Nanobody design against a bacterial mitomycin resistance protein

Target, mitomycin resistance protein: MKTTRTGNDDKIVRLTDIPNIGPAMARDLNLLGIKQPEQLRGRDPYLLYGDLCRITGKHQDPCVLDVFIAAVRFLAGEPARPWYHYTAERKATLRRKKAADGSR

Starting nanobody (numbered sequentially, not by an antibody scheme): QVQLQESGGGLVQAGGSLRLSCAASGGTISNYNVAWFRQAPGKAREFAAGIDAKDGSTDYEDSVKGRFTISRDNAKNTMYLQMNSLKPEDTAVYYCAAFKSSPYDEGADGDDGHYWGKGTQVTVSS

The two are predicted to dock like this:
Amino acid sequence: MKTTRTGNDDKIVRLTDIPNIGPAMARDLNLLGIKQPEQLRGRDPYLLYGDLCRITGKHQDPCVLDVFIAAVRFLAGEPARPWYHYTAERKATLRRKKAADGSR
Amino acid sequence: QVQLQESGGGLVQAGGSLRLSCAASGGTISNYNVAWFRQAPGKAREFAAGIDAKDGSTDYEDSVKGRFTISRDNAKNTMYLQMNSLKPEDTAVYYCAAFKSSPYDEGADGDDGHYWGKGTQVTVSS
């Protein structure tokens, strides 16, 4: 018999129930084929960001990537965090990826 | 655009206290999410504490929760970090930062539309 909540899922029904995700972000997730929180669980936020830029034909603000990181981490059971909690990590990761690509 | 200047760093004994200040100019601090980050020698910069622009809620990294208190004084356009019960592992350069209230807001030109101070050294001796 299970009376214990499975992390944050008991209160998360719509995309906008996820911290940091408002109507505009939910619309962008819909462009990626993500309409429910379960479809975002376990996704790679860096790939999602890249796909969003490709689909929209725009260089999206990198803070959108921070929102994706926060959302995926929250759905994986980490505490709710503001998106800017992840900004330093994201910048370091992107610098590492850029260096590894070596396109000069 | 917004410029941030930290002060209040220094050398302190373990168990001691320091108060860091972050004075803002060129913008109104209450319109931004504001936060302190820190970077220990040889480690990546990490979030320590923040205040949300919209509701004033605070968030703390687990390692500082209960010991650090973030606050702001909107009249002085200044953010603070009160650090109590300091430990040697708190030794780091501390950076203040200001972030646009929403990821979809227009930011400043350059990196990500958010602003960083130059950092202030905190050294905690055992």
């Amino acid at each position: 018999m299970k009376t214990t909540r499975t992390g944050n899922d008991d209160k998360i029904v719509r995309l906008t129930d996820i911290p940091n995700i408002g109507p505009a972000m939910a619309r962008d997730l819909n462009l990626l084929g993500i309409k429910q929180p379960e479809q975002l669980r376990g996704r790679d936020p860096y790939l999602l960001y890249g796909d969003l830029c490709r689909i929209t034909g725009k260089h999206q603000d990198p803070c959108v990537l921070d929102v994706f990181i926060a959302a995926v981490r929250f759905l994986a059971g980490e505490p709710a965090r503001p998106w800017y909690h992840y900004t330093a990590e994201r910048k370091a990761t992107l610098r590492r990826k850029k260096a590894a690509d070596g396109s000069r | 655009q917004v410029q941030l200047q930290e002060s209040g760093g220094g050398l302190v004994q373990a168990g001691g206290s320091l108060r860091l200040s972050c004075a803002a100019s060129g913008g109104t601090i209450s319109n931004y999410n504001v936060a302190w980050f820190r970077q220990a020698p040889g480690k990546a910069r990490e979030f320590a504490a923040g205040i949300d622009a919209k509701d004033g809620s605070t968030d703390y990294e687990d390692s500082v929760k209960g010991r650090f208190t973030i606050s702001r004084d909107n009249a002085k356009n200044t953010m603070y970090l009160q650090m109590n019960s300091l430990k040697p592992e708190d030794t780091a350069v501390y950076y203040c930062a200001a972030f646009k209230s929403s990821p979809y807001d227009e930011g400043a030109d350059g990196d990500d539309g958010h602003y960083w101070g130059k950092g202030t050294q905190v050294t905690v001796s055992s």

All structures and binding effects here are computed predictions, and none has been measured.

1. Predicted binding after K100L+P103L is sharply reduced. In the starting nanobody's CDR3 loop, Lys100 forms a salt bridge with target Asp61, and Pro103 rests against target Cys63, Val67 and Trp83. The leucines remove both a charge and a backbone constraint, and either loss could matter. The mutant cannot be placed reliably on the target, so the starting design remains the current lead.

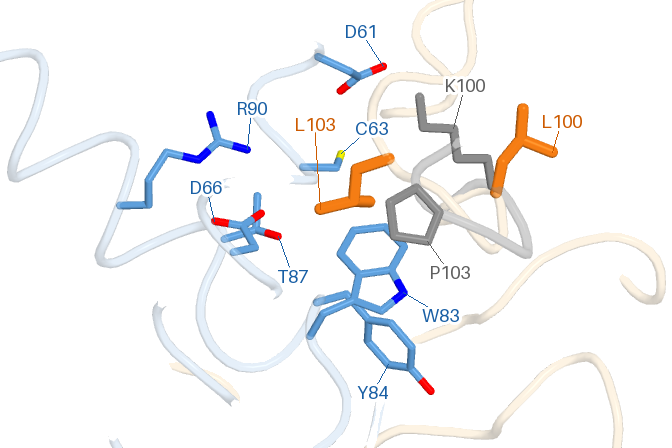
K100L+P103L overlaid on the lead's pose near target Asp61, Cys63 and Trp83, with old side chains gray, new ones orange and target residues blue. In every panel, a dashed line is a polar contact in that particular model; only those that persist from model to model count as bonds in the text.

2. Our model estimates that P103G+Y104D greatly diminishes binding. Binder Tyr104, also in CDR3, lies against target Ala24 and Met25 and hydrogen-bonds to target Asp28. Aspartate offers much less surface, while glycine removes the neighboring proline ring and probably loosens the loop. No dependable complex emerges to show what either new residue does.

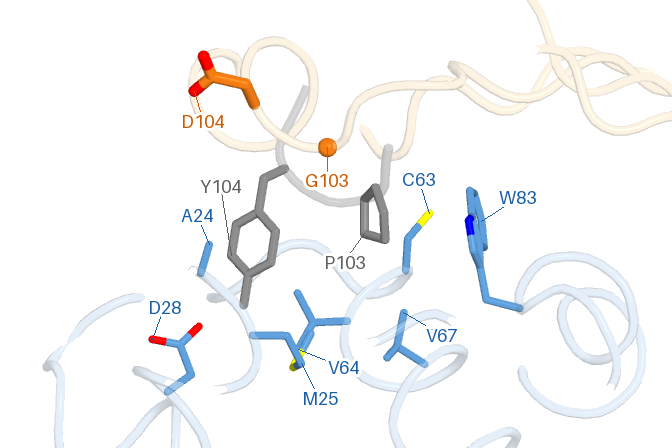
P103G+Y104D overlaid on the lead's pose near target Met25, Asp28 and Trp83.

3. The F99Y+Y104F form is predicted to perform far worse than the current lead. Binder Phe99 in CDR3 sits against target Trp83, Tyr84 and Thr87, where an added hydroxyl may be hard to accommodate. Phenylalanine at 104, meanwhile, lacks the hydroxyl for bonding to target Asp28. Both replacements look conservative, yet together they leave no convincing bound structure.

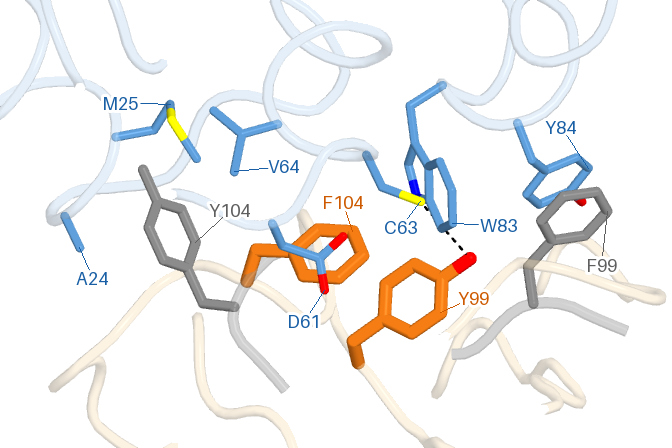
F99Y+Y104F with target Ala24, Met25, Trp83 and Tyr84.

4. Computed binding after D111W+D112W is reduced. In CDR3, binder Asp111 has no lasting contact, but Asp112 touches target Pro62 and pairs with target Arg90. Neither tryptophan finds a stable partner, and the nanobody adopts a different pose. The mutant seems to give up a salt bridge for aromatic bulk that the target does not use.

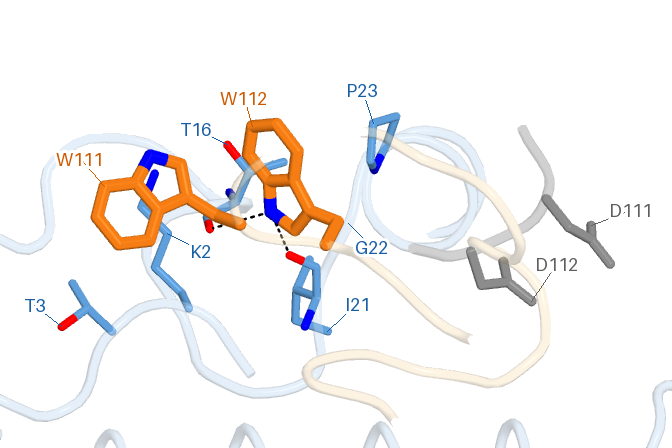
D111W+D112W near target Ile21, Gly22 and Pro23, with the old binder overlaid on the new pose.

5. Our model estimates that N33P+K100G+H114Y weakens binding severely. In the lead, CDR1 residue Asn33 meets target Tyr84, CDR3 residue His114 meets target Thr87, and Lys100 pairs with target Asp61. Glycine cannot keep that charge pair, and both it and proline may alter loop shape. The mutant's placement is too uncertain to separate these effects.

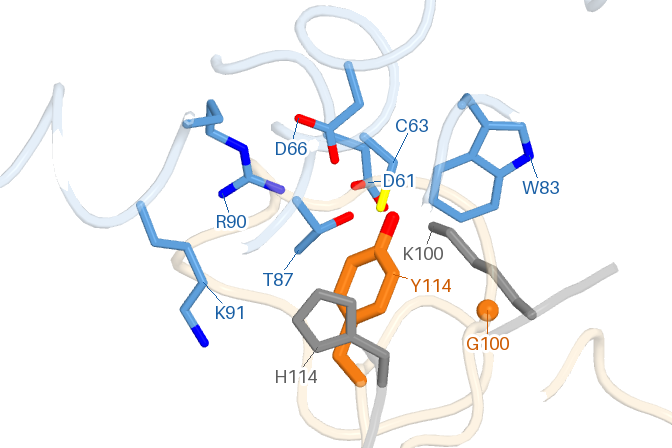
K100G and H114Y overlaid on the lead's pose near target Asp61, Thr87 and Arg90.

6. The F99W+Y104F+D105S form is expected to bind far worse than the current lead, and it has no well-defined pose. Binder Asp105 has no persistent contact to lose. Tryptophan may be too large for the spot that binder Phe99 fills beside target Trp83, Tyr84 and Thr87, and position 104 again gives up its hydrogen bond to target Asp28.

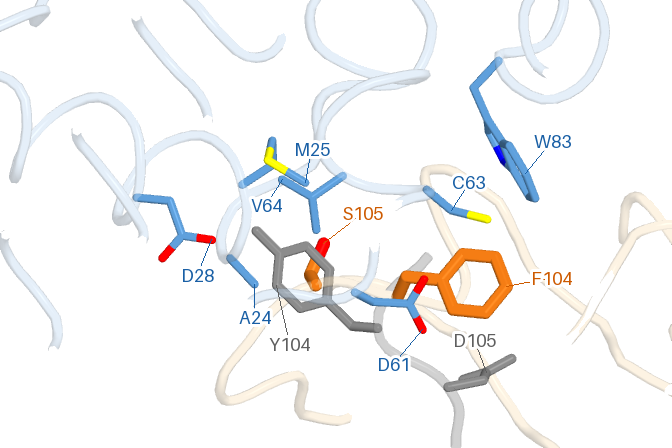
Y104F and D105S with target Ala24, Met25 and Asp28.

7. Predicted binding after D59N+F99W+P103F falls steeply. Binder Asp59, in CDR2, forms a salt bridge with target Arg81 and leans on target Pro82. Asparagine keeps the shape but drops the charge, while the larger rings at binder positions 99 and 103 could crowd target Trp83. These are inferences from the lead, since the mutant yields no trustworthy complex.

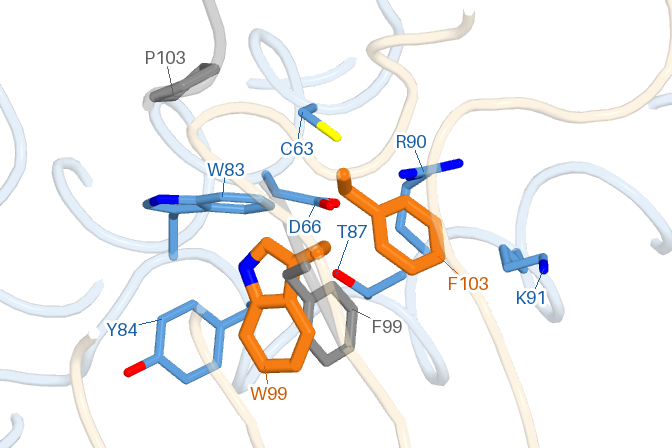
F99W and P103F overlaid on the lead's pose near target Cys63, Trp83 and Tyr84.

8. Our model estimates that D59V+F99L greatly diminishes binding, leaving the nanobody's orientation unresolved. Valine cannot pair with target Arg81 as binder Asp59 does. Leucine stays hydrophobic but lacks the flat face that binder Phe99 presents to target Trp83 and Tyr84. Either replacement could be responsible.

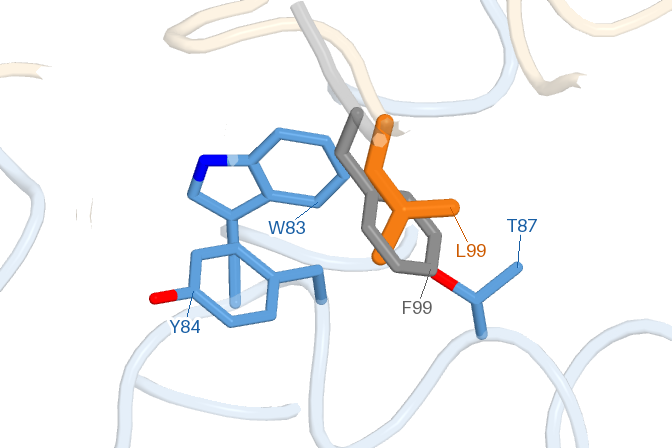
F99L with target Trp83, Tyr84 and Thr87.

9. The I51Y+Y104E form is predicted to perform better than the current lead. Where binder Tyr104 bonds to target Asp28, Glu104 instead hydrogen-bonds to the backbone of target Gly22, Ala24 and Met25 and nestles against them. These residues lie at the start of a helix, where exposed backbone NH groups typically welcome a carboxylate. The aspartate in mutant 2 may be too short to do this, or may be undone by the accompanying P103G. Binder position 51, in CDR2, only grazes target Tyr84 before and after, so Glu104 is the likelier contributor, though it is not tested alone. Elsewhere, binder Ala35 and Lys100 gain contact with target Tyr84 and Trp83 respectively, and binder Pro103 leaves target Cys63. Both replacements are carried forward.

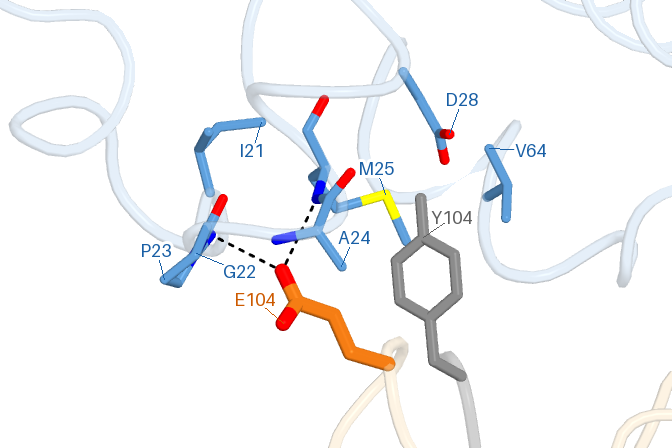
Y104E with target Gly22, Ala24, Met25 and Asp28.

10. Computed binding after N33W+D59V+E104F is far below that of the new lead, with no reliable pose. Phenylalanine cannot accept the backbone hydrogen bonds at the start of the target helix. Valine forfeits binder Asp59's salt bridge to target Arg81 and the hydrogen bond it now makes to target His85. Tryptophan also adds bulk beside target Tyr84, so there are several plausible causes.

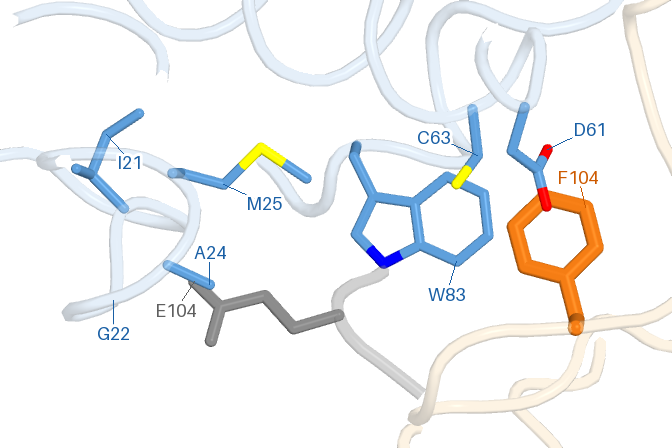
E104F overlaid on the lead's pose near target Gly22, Ala24 and Met25.

11. Our model estimates that N33V+P103L+H114F cuts binding heavily. The original binder residues touch target Tyr84, the target's Val67 and Trp83 patch, and target Thr87, respectively. Making them more hydrophobic produces no credible bound arrangement. Shape may count for more than greasiness here, particularly where proline restrains the loop.

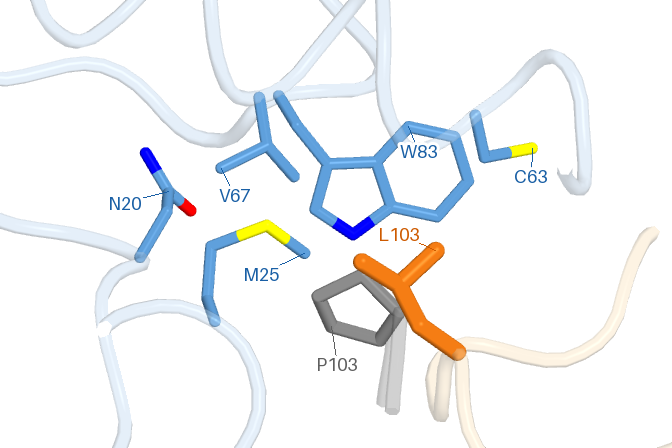
P103L with target Met25, Val67 and Trp83.

12. The Y51D+P103V+G110Q form is expected to bind far worse than the current lead. Binder Val103 keeps proline's contacts with target Val67 and Trp83 and even adds target Met25. Binder position 51 still only brushes target Tyr84, and 110 stays unengaged. However, binder Ala35 loses target Tyr84, binder Lys100 loses target Trp83, and binder Glu104 loses its hydrogen bond to target Gly22. A replacement can apparently fit locally while the mutant as a whole sits less well.

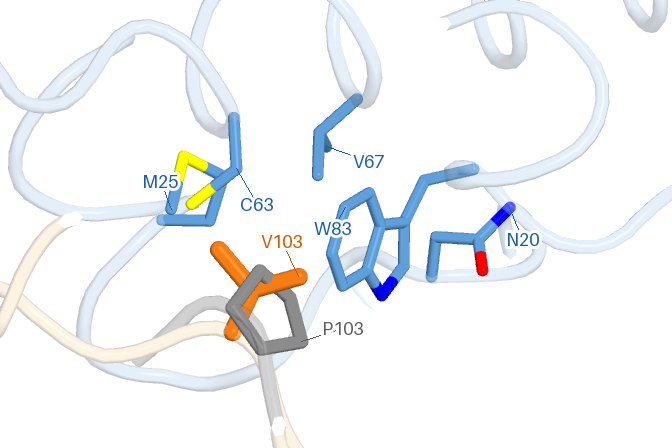
P103V with target Met25, Cys63, Val67 and Trp83.

13. Predicted binding after E104Y+A108P is reduced. The restored binder Tyr104 touches target Ala24 and Met25 and regains its bond to target Asp28, but the backbone hydrogen bonds disappear. This supports the idea that glutamate suits the start of the helix better. Binder position 108 has no regular contact either way, although proline there could still affect CDR3's shape.

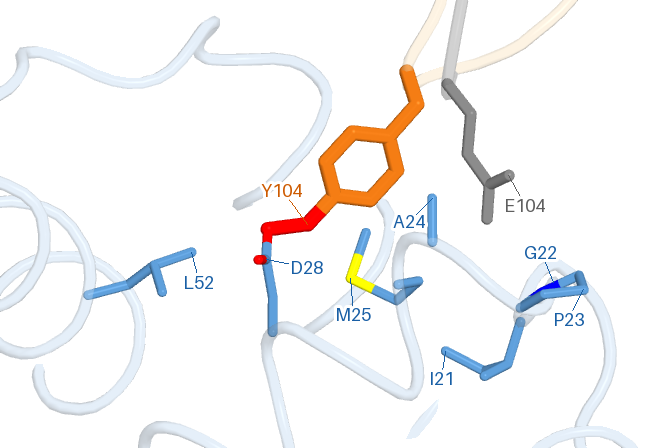
E104Y with target Gly22, Ala24, Met25 and Asp28.

14. Our model estimates that F99L+A108V strongly diminishes binding. Binder Leu99 keeps only target Tyr84, whereas phenylalanine also reaches target Trp83 and Thr87. New contacts from binder Glu61 to target His85 and from binder His114 to target Trp83 do not make up the difference. Since binder position 108 remains without a partner, the missing aromatic ring is the more likely cause.

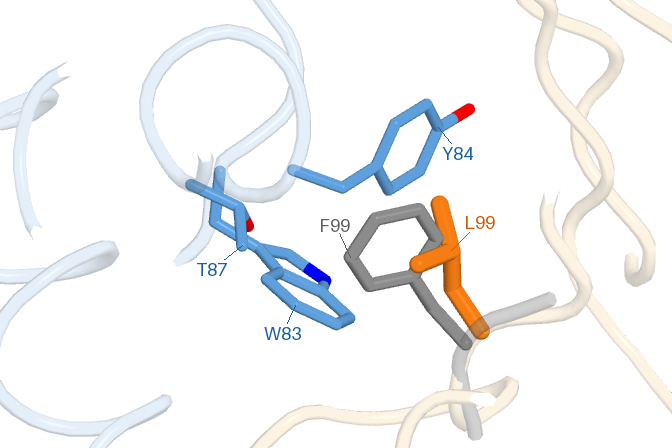
F99L beside target Trp83, Tyr84 and Thr87.

15. The D59K+G110D form is predicted to perform far worse than the current lead and has no settled position on the target. Binder Asp59 engages target Arg81, Pro82 and His85, so lysine would put a positive charge next to the arginine. Losing the charge pair would fit the asparagine and valine mutants too. Binder Gly110 has no steady partner, but replacing it could restrict the loop.

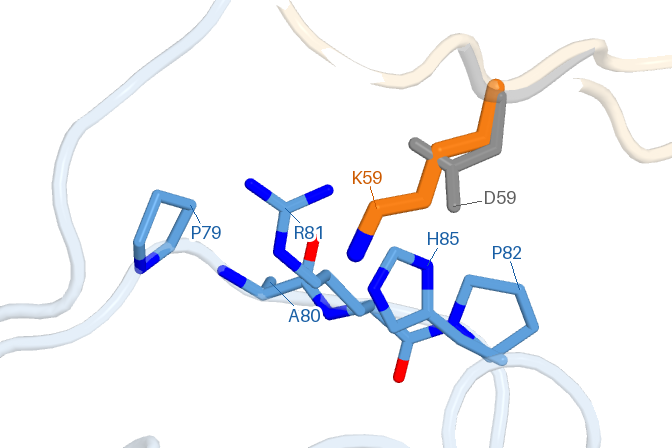
D59K overlaid on the lead's pose near target Arg81, Pro82 and His85.

16. Computed binding after N33H+F99L is much reduced. Binder His33 touches target Tyr84 just as asparagine does, while Leu99 again misses target Trp83 and Thr87. Binder His114 picks up target Trp83, but binder Ala35, Lys100 and Glu104 lose the same contacts as in mutant 12. Leucine's repeated poor showing with different companions suggests that this site needs phenylalanine's broad ring.

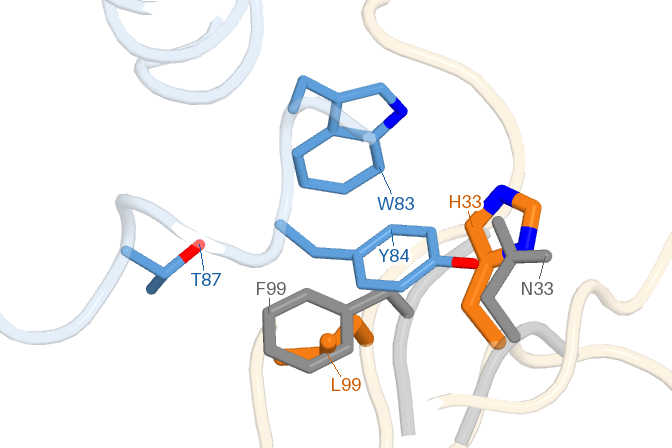
N33H+F99L with target Trp83, Tyr84 and Thr87.

17. Our model estimates that S101K+D112E+H114E boosts binding. In the lead, binder Asp112 pairs with target Arg90 and Lys91, while binder His114 rests on target Thr87. Now Glu114 takes over those salt bridges, and Glu112 merely skims target Asp61. Position 114 may be a better place from which to present an acid to this basic stretch of helix. Binder position 101 has no consistent contact before or after. Binder Asp52 gains a hydrogen bond to target Tyr84, as binder Ala35 and Phe47 lose touch with that residue. No replacement is isolated, and all three are carried forward.

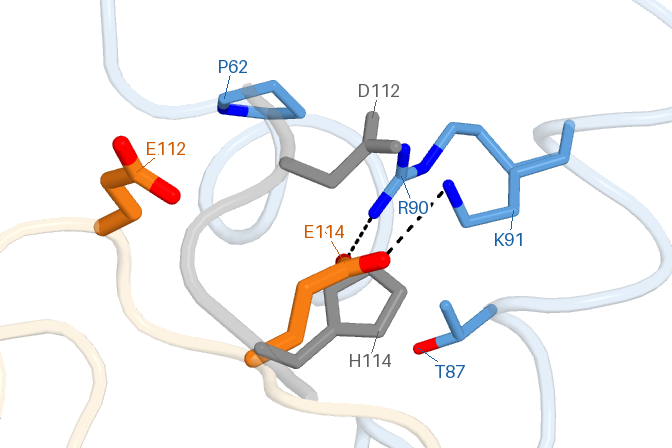
D112E and H114E with target Pro62, Thr87, Arg90 and Lys91.

18. The N33Y+K100F+K101W form is expected to bind far worse than this new lead. Binder Trp101 spreads across target Met25, Asp61, Cys63, Val64, Val67 and Trp83, and binder Tyr33 reaches target Trp83 as well as Tyr84. But binder Phe100 keeps neither lysine's salt bridge to target Asp61 nor its contacts with target Cys63 and Trp83. The pose shifts, binder Asp52 loses its hydrogen bond, and binder Glu114 ends up near the like-charged target Asp66. The added aromatic contact apparently cannot repay those polar losses.

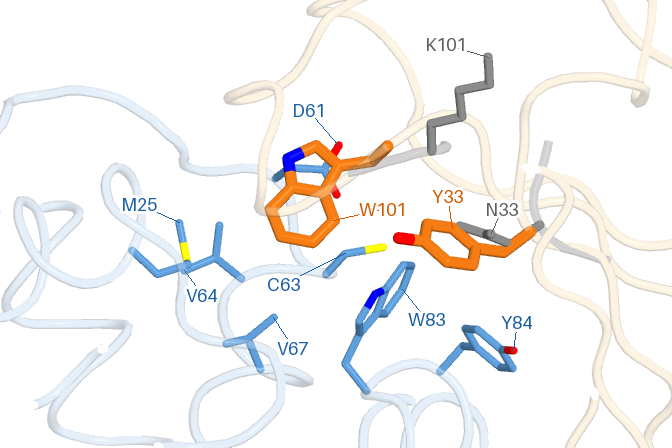
N33Y and K101W near target Met25, Val67, Trp83 and Tyr84, with the old binder overlaid on the new pose.

19. Predicted binding after A35L+D52S+E114G drops sharply, and no clear bound structure remains. Glycine removes binder Glu114's salt bridges to target Arg90 and Lys91. Serine may be too short to keep binder Asp52's hydrogen bond to target Tyr84, and leucine may crowd that same ring, which binder Ala35 only just reaches. The current lead is kept.

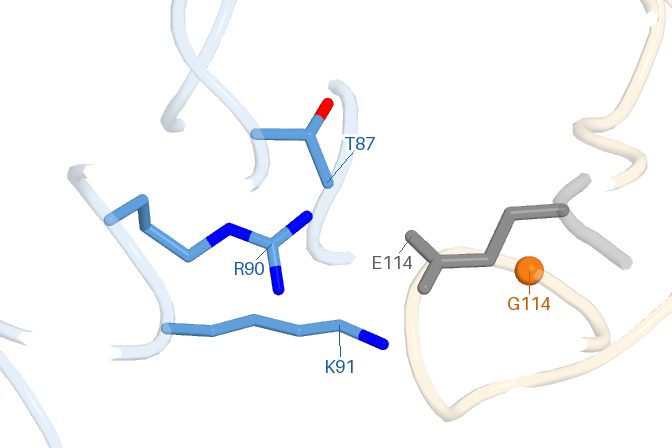
E114G with target Thr87, Arg90 and Lys91.

The best design overall is mutant 17, which carries I51Y+S101K+Y104E+D112E+H114E relative to the start. It is predicted to bind far better than the starting nanobody, and its interface is modelled with confidence.

Final sequence: QVQLQESGGGLVQAGGSLRLSCAASGGTISNYNVAWFRQAPGKAREFAAGYDAKDGSTDYEDSVKGRFTISRDNAKNTMYLQMNSLKPEDTAVYYCAAFKKSPEDEGADGDEGEYWGKGTQVTVSS

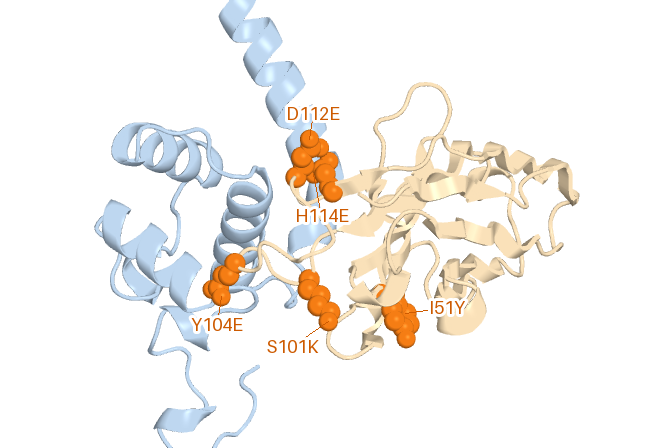
The whole final complex, with the target pale blue, the binder pale orange and the side chains that differ from the start as orange spheres.

The predictions favor a closely fitted center around target Trp83 and Tyr84. On the binder, that means phenylalanine at 99, proline at 103, a modest side chain such as asparagine at 33, and a hydrogen-bonding aspartate at 52. The nanobody framework adds support, with Phe37 and Arg45 against target Ala88, Phe47 against target His85, and Trp116 against target Lys91.

Around that center, they favor well-placed charges: binder Asp59 for target Arg81, binder Lys100 for target Asp61, binder Glu114 for target Arg90 and Lys91, and binder Glu104 for the target backbone near Gly22. Every mutant combines replacements, so these individual preferences remain inferences. The predictions argue against removing or reversing those charges, resizing binder Phe99, replacing binder Pro103, and trading a salt bridge for hydrophobic bulk, even when the larger side chains touch more of the target.